The starting design is a 63-residue minibinder, modelled with its strand running along the edge of a strand in a Salmonella PilN family protein and its two helices resting against a target helix.

Target sequence: MKLLLTAENGRTTALAANIPQLQQRQRQQQARLQRQAQRELTQAWQSILTDLANLLPEQAWLTSLNYQQETLELEGLARTFDALLTLETSLRHYVSFPLNRTGATRQDAQGRWQFHYQLTRSAARERAL

Starting binder: QLSYRFTDANFDSSKITAKQFRALLKYAADKIEEMDEEKGGSKDPAELIRSALDFIKEALNEQ

Predicted complex (target, then binder):
């Protein structure tokens, strides 16, 4: 029911005076929710980088990292084939982002193994987290 | 939503050890937590993460 249409100027003025305060509270709530979501995303990234640091063998490193649509793409180099195999095995057991696809593997002019891995967020791990 | 390259095509990776890269990753993860605490979680996470990853890239280029 629209009491404002029948309200006198005094009541209409009182209701209008409260609208900015209500809008401020709404903006404050939206800002809090956005900050919480941002902190959660930041903490997830902290965990991802920590996990990758622990999964990399001593003779492998990353050259690029790409994330979109719950898929983490890793590109990098391994100095030895054994390091490449160790990394692949570790990624297959990575619970948060299990290895989904391996790209072409090439040996460069310096004998290093170039890798491309695609990791996809686990639905089961996502629920547990 | 995030695309980041640690090395360019001219980077001489013969000067890096994988041990150094792992340490830099752990350092970047710690910097994310530190910067998030300083910002109160108000900054765009993608910008925050890129800033942390820049520490790795800069360290690699100083070799």
């Amino acid at each position: 029911m629209k009491l404002l249409l029948t309200a006198e100027n005094g009541r209409t003025t009182a209701l209008a005076a409260n609208i900015p305060q209500l809008q401020q509270r709404q903006r404050q709530q939206q800002a809090r929710l956005q900050r919480q979501a941002q902190r959660e995303l930041t903490q997830a990234w902290q965990s991802i980088l920590t996990d990758l640091a622990n999964l990399l063998p001593e003779q492998a490193w990353l050259t690029s990292l790409n994330y979109q649509q719950e898929t983490l793409e890793l590109e990098g180099l391994a100095r030895t084939f054994d390091a490449l195999l160790t990394l692949e095995t570790s990624l297959r057991h990575y619970v948060s982002f299990p290895l989904n696809r391996t790209g072409a593997t090439r040996q460069d002019a310096q004998g290093r193994w170039q890798f491309h891995y695609q990791l996809t967020r686990s639905a089961a791990r996502e629920r547990a987290l | 939503q995030l695309s980041y390259r640690f090395t360019d095509a001219n980077f001489d990776s013969s000067k890096i050890t994988a041990k150094q890269f792992r340490a830099l990753l752990k350092y970047a993860a710690d910097k994310i937590e530190e910067m998030d605490e300083e910002k109160g979680g108000s900054k765009d996470p993608a910008e925050l993460i890129r800033s942390a990853l820049d520490f790795i890239k800069e360290a690699l280029n100083e070799q």

All structures and binding effects described here are computed, and none is measured. Each mutant carries swaps in the binder and is compared with the parent sequence, the best design up to that point.

## Mutant 1

What happens with Q1I, A29I and I49M? Binder Q1 grazes target Y67 and Q68, A29 brushes target Q46, L49 and T50, and I49 rests on target W45.

Predicted affinity falls sharply, and the binder has no reliable placement. Isoleucine may crowd the space at position 29, though any of the swaps could be responsible.

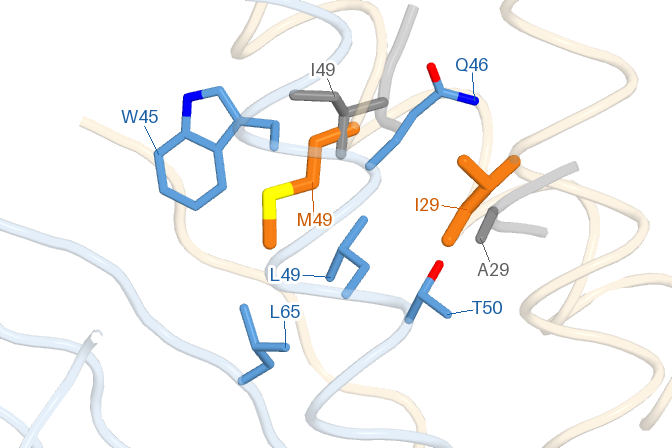
I49M and A29I near target W45, Q46, L49 and T50, with old side chains gray, new ones orange and target residues blue. Each close-up shows one of several predicted models, with close polar atoms joined by dashes; the discussion ignores those that don't recur across predictions.

## Mutant 2

How does the first helix take L25Y and A28T? Binder L25 lies against target L52 and A53, while A28 just reaches target L49.

The mutant is predicted to bind much worse, and its position is uncertain. Both swaps add bulk and a hydroxyl group, which may suit this nonpolar patch poorly.

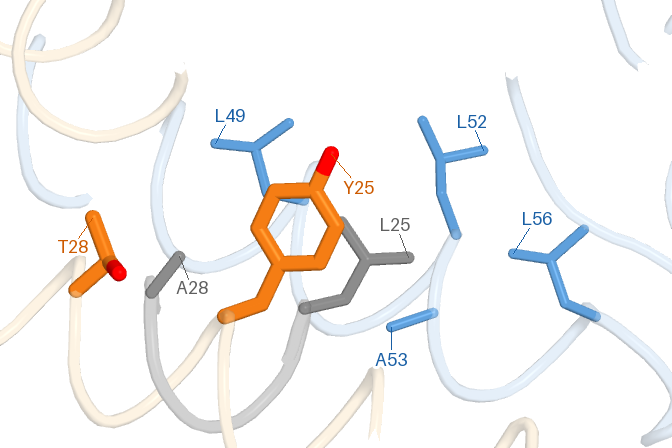
L25Y and A28T beside target L49, L52, A53 and L56.

## Mutant 3

What about S14G with A28K? Binder S14 makes only glancing contact with target R112, as A28 does with target L49.

The pair is predicted to destabilize the complex greatly, leaving no clear arrangement. Glycine may loosen the loop, or lysine may bring charge too near the nonpolar surface.

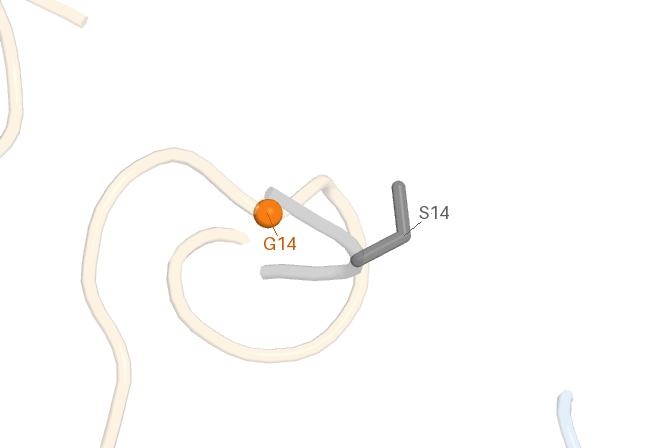
S14G, with the mutant overlaid on the parent's bound position.

## Mutant 4

Do larger side chains, S3R and G41I, change the picture? Binder S3 skims target L65 and N66, and G41 skims target R35, Q38 and R39.

The modelled interaction gets much weaker. R3 settles against target N66 and binder D36 gains a salt bridge to target R39, but I41 finds no lasting contact and binder I16 loses its backbone hydrogen bond to target R79. These changes do not clearly explain so large a drop; perhaps the loop needs glycine's flexibility.

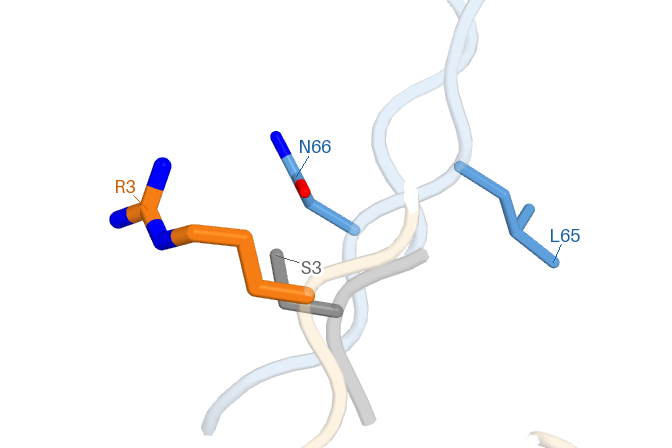
S3R next to target L65 and N66.

## Mutant 5

Where do A28D and K43Y lead? Binder A28 sits at the fringe of target L49, and K43 at the fringe of target Q38.

This mutant underperforms badly in silico and cannot be placed with confidence. Threonine, lysine and aspartate at position 28 have all accompanied large losses, suggesting a preference for small, nonpolar alanine, although none is tested alone.

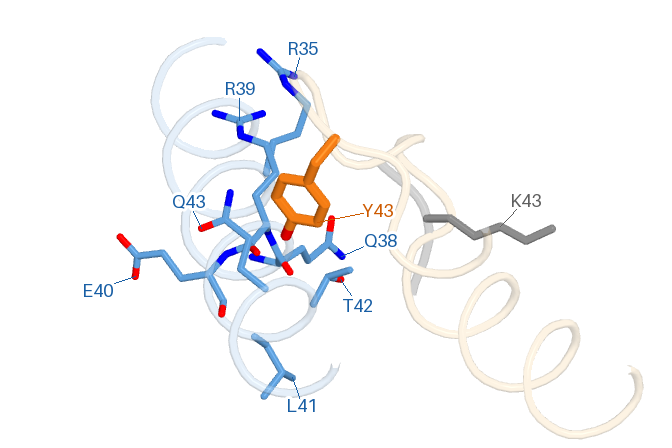
K43Y overlaid on the parent's bound position, near target R35, Q38, R39 and T42.

## Mutant 6

How does the start of the chain respond to Q1Y and L2E? Binder Q1 lightly touches target Y67 and Q68, while L2 leans on target W45 and pairs its backbone with Y67.

Predicted affinity falls steeply, with no dependable structure to inspect. Charged glutamate is probably a poor substitute for leucine against a tryptophan ring.

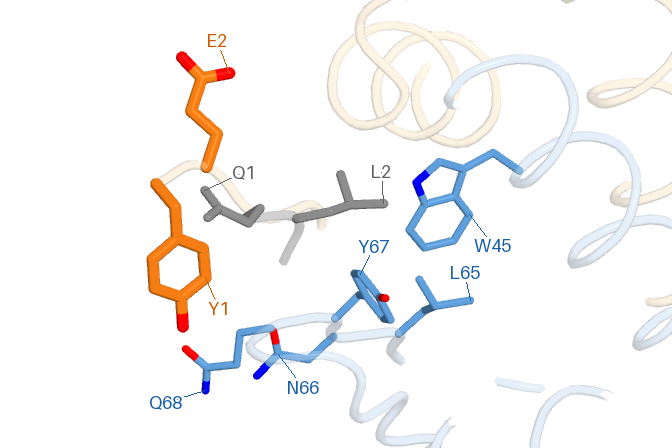
L2E and Q1Y overlaid on the parent's bound position, near target W45, Y67 and Q68.

## Mutant 7

What comes of Y4F and D8F? Binder Y4 shares a backbone hydrogen bond with target L65, and D8 has no steady partner on the target.

Predicted affinity rises, and this mutant becomes the parent sequence. F4 nestles against target W45 and Y67 and takes over the backbone bond to Y67 from binder L2, whose side chain now also reaches target L41 and Y67. F8 rests on target T63 and bonds to its backbone, while binder F6 moves its backbone bond from T63 to L65.

The strand pairing has thus slid by two residues. Losing the hydroxyl may help ring 4 sit among aromatic neighbors, and F8 may favor the new alignment, but their contributions cannot be separated.

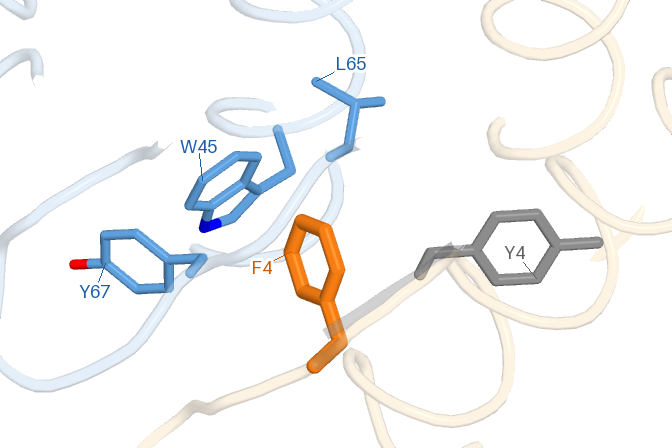
Y4F near target W45, L65 and Y67, with the old binder overlaid on the new bound position.

## Mutant 8

How do F4V, F11W and L25E fare? Binder F4 contacts target W45 and Y67, F11 lies on target W61, and L25 meets target L52 and A53.

The modelled interaction gets far weaker, and no convincing fit emerges. Removing the ring at 4 and putting charge on a nonpolar patch at 25 are both plausible causes.

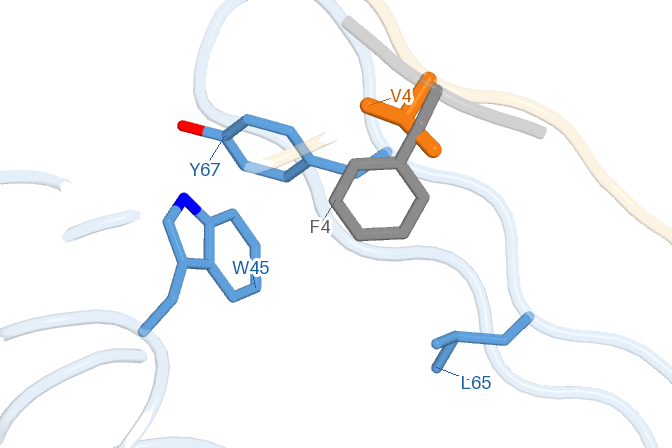
F4V beside target W45, L65 and Y67.

## Mutant 9

What follows from a swap in each helix, K26S and I49Y? Binder K26 lies along target A53 and hydrogen-bonds to N54, while I49 touches target W45.

Together they are predicted to destabilize the complex severely, and the new contacts are unresolved. Serine is probably too short to reach N54, and tyrosine may be too large beside W45.

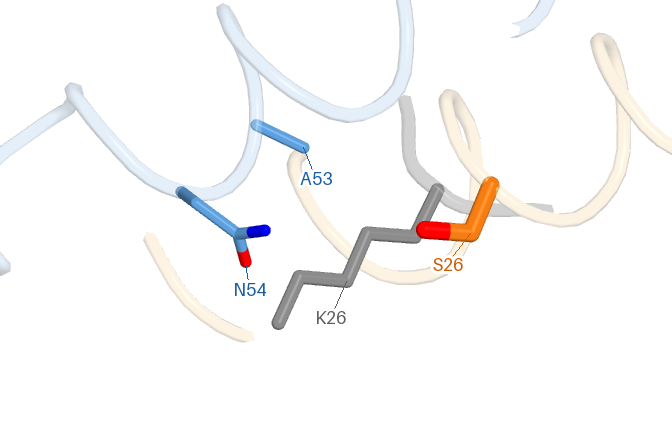
K26S near target A53 and N54.

## Mutant 10

What if one side chain grows and another shrinks, as in A18V and F21A? Binder A18 sits against target E58 through W61, and F21 against target L56, W61 and L62.

The result is predicted to bind far worse, with no settled placement. Losing the ring likely leaves a hydrophobic cavity, and valine may also fit poorly.

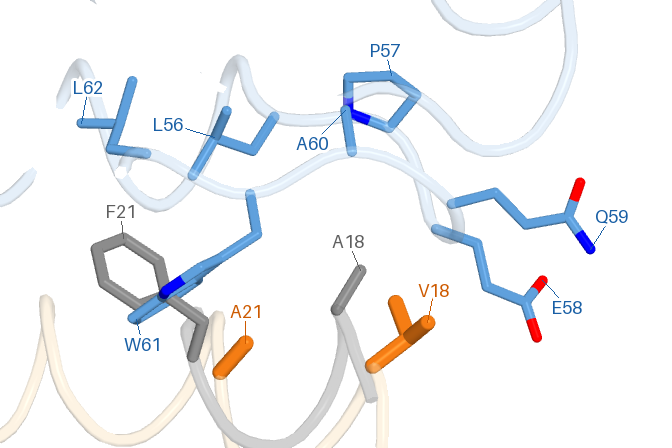
A18V and F21A along target L56 through L62.

## Mutant 11

Which way do I16F, I32S and E33S push the design? The backbone of binder I16 bonds to target R79, I32 presses on target Q46, and E33 only brushes Q46.

In silico, the mutant underperforms by a wide margin, and its contacts cannot be trusted. The serines may weaken the helix and remove useful nonpolar surface, though phenylalanine could contribute too.

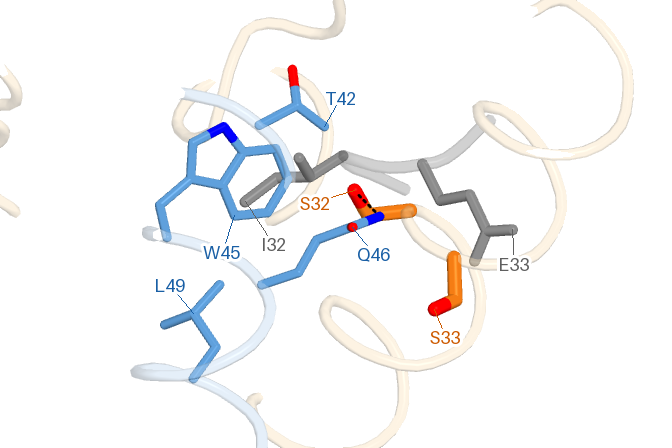
I32S and E33S facing target T42, W45, Q46 and L49.

## Mutant 12

Does exchanging one hydrophobic residue for another matter, as in L2V and F4M? Binder L2 and F4 both contact target W45 and Y67, and L2 also meets target L41.

Predicted affinity falls a long way, and the bound arrangement becomes unclear. Shape and reach seem to matter here as well as hydrophobicity.

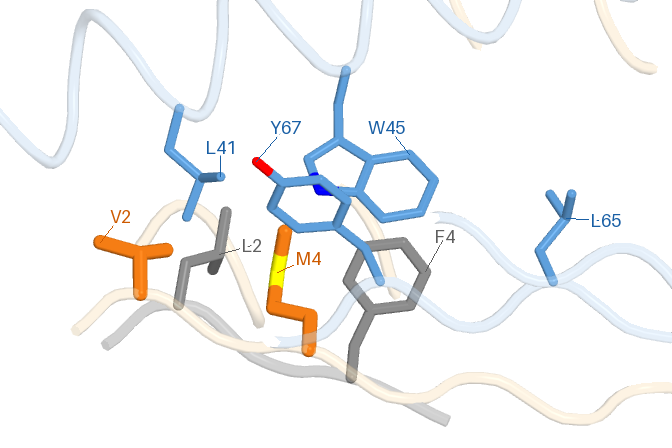
F4M and L2V near target L41, W45, L65 and Y67.

## Mutant 13

What is the effect of R5E, F6V and P45V? Binder R5 rests on target N66, F6 pairs its backbone with target L65, and P45 sits on target Q38 and L41.

The swaps are predicted to stabilize the complex, and all three enter the parent sequence. Each new residue keeps those contacts, and the backbone of binder K43 gains a hydrogen bond to target Q38. Replacing rigid proline may let the adjoining loop adjust, and valine generally suits strands, but the contacts single out no cause.

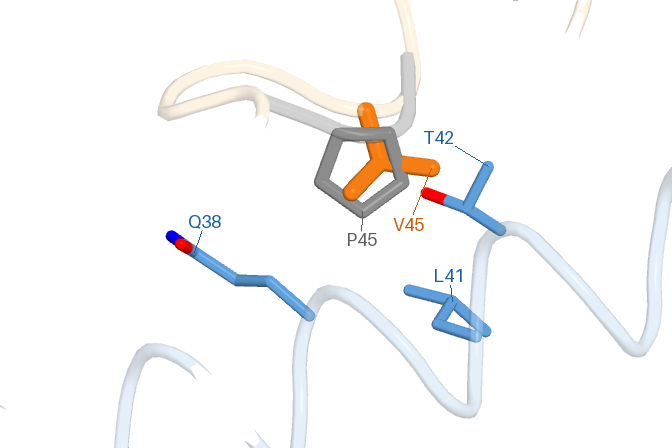
P45V beside target Q38, L41 and T42.

## Mutant 14

How do L2M and F4S compare with this new parent sequence? Binder L2 still touches target L41, W45 and Y67, and F4 shares the two aromatic partners.

This version is predicted to bind much worse and has no well-defined position. Valine, methionine and serine at 4 all accompany large losses, which points to a need for the ring, although each comes with other swaps.

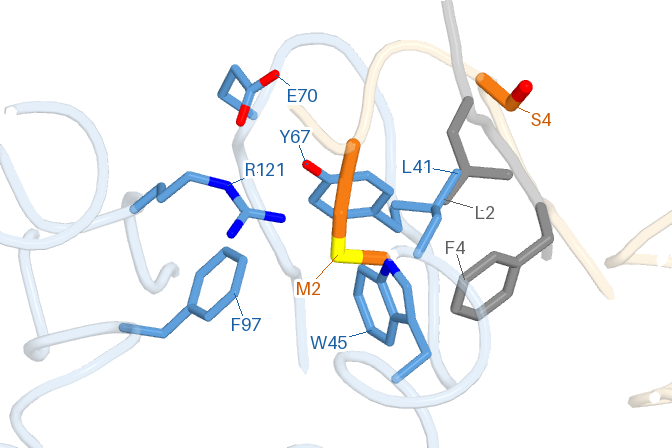
L2M and F4S overlaid on the parent's bound position, near target L41, W45 and Y67.

## Mutant 15

What do Y27D and E33V do? Binder Y27 makes no regular contact with the target, while E33 now hydrogen-bonds to target Q46.

The modelled interaction gets stronger, and both swaps are carried forward. V33 fits against target T42, Q43 and Q46. Binder D30 supplies a hydrogen bond to Q46, binder A29 shifts its packing from target T50 to Q46, and binder I32 gains contact with T42 as binder L48 loses it. Compact valine may let the helices mesh more closely, though an indirect effect of D27 remains possible.

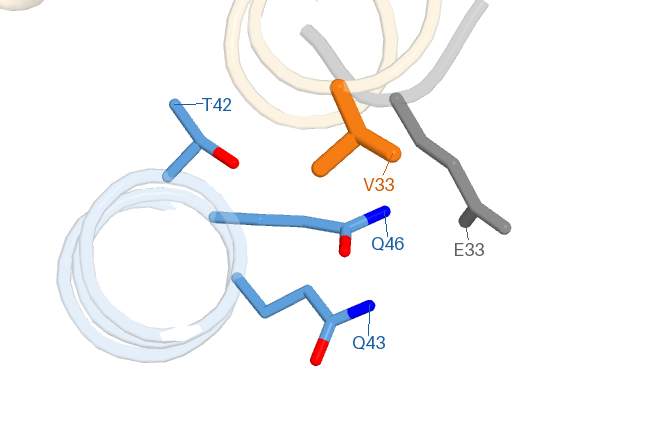
E33V against target T42, Q43 and Q46.

## Mutant 16

How do S3H, I16V and A18P play out? Binder S3 lies on target Q68, I16 grazes target R79, and A18 meets target E58, Q59 and A60.

Predicted affinity is essentially unchanged, so the parent sequence stays. H3 keeps the Q68 contact and bonds to the backbone of target Y67, P18 touches target E58, Q59 and W61, and V16 has no stable contact. Binder E5 loses its hydrogen bond to target N66, so gains and losses may cancel.

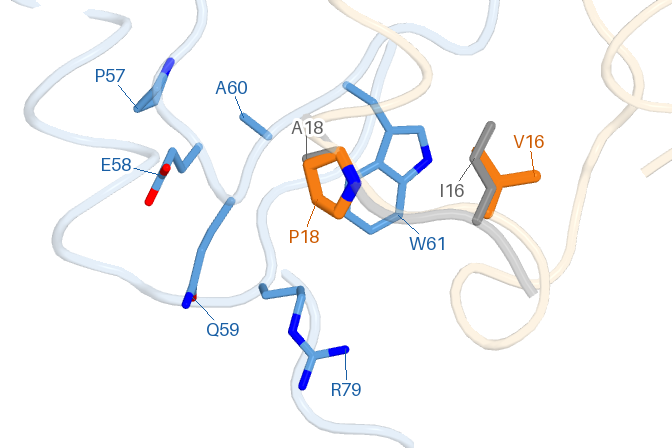
A18P and I16V near target E58, Q59, A60, W61 and R79.

## The best design and what the target wants

Mutant 15 is the best overall. Carrying Y4F, R5E, F6V, D8F, Y27D, E33V and P45V, it far outperforms the starting design in silico, and its interface is predicted with confidence.

Final binder: QLSFEVTFANFDSSKITAKQFRALLKDAADKIVEMDEEKGGSKDVAELIRSALDFIKEALNEQ

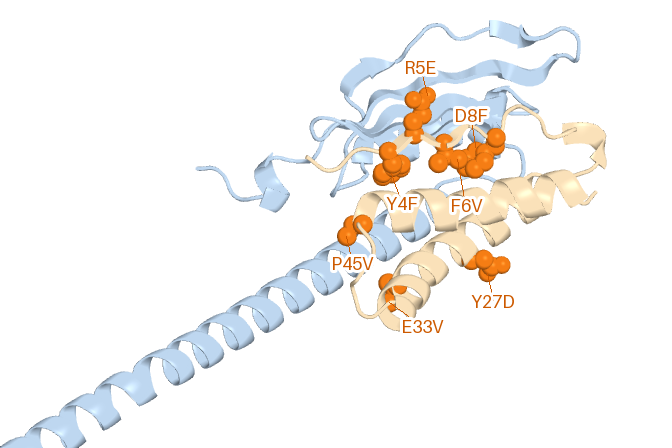
The whole final complex, with the target pale blue, the binder pale orange and side chains that differ from the start as orange spheres.

The predictions favor a binder strand whose positions 4, 6 and 8 pair by backbone with target Y67, L65 and T63. Leucine at 2 and phenylalanine at 4 cover target W45 and Y67, valine suffices at 6, and phenylalanine at 8 lies over target T63 and S64.

Along the helices, they favor closely fitted nonpolar side chains: a ring at 21 against target L56, W61 and L62, leucine at 25 against target L49, L52 and A53, and branched I32, V33, V45 and I49 along the target helix from Q38 to Q46. Polar residues border this core, with binder K26 bonding to target N54, D30 to target Q46, and acidic D36 and E37 meeting the basic patch of target R35 and R39.

The predictions argue against charge at binder positions 2, 25 and 28, extra bulk at 28 and 29, loss of the rings at 4 and 21, and replacing isoleucine at 49. Because every mutant combines swaps, each of these preferences is an inference.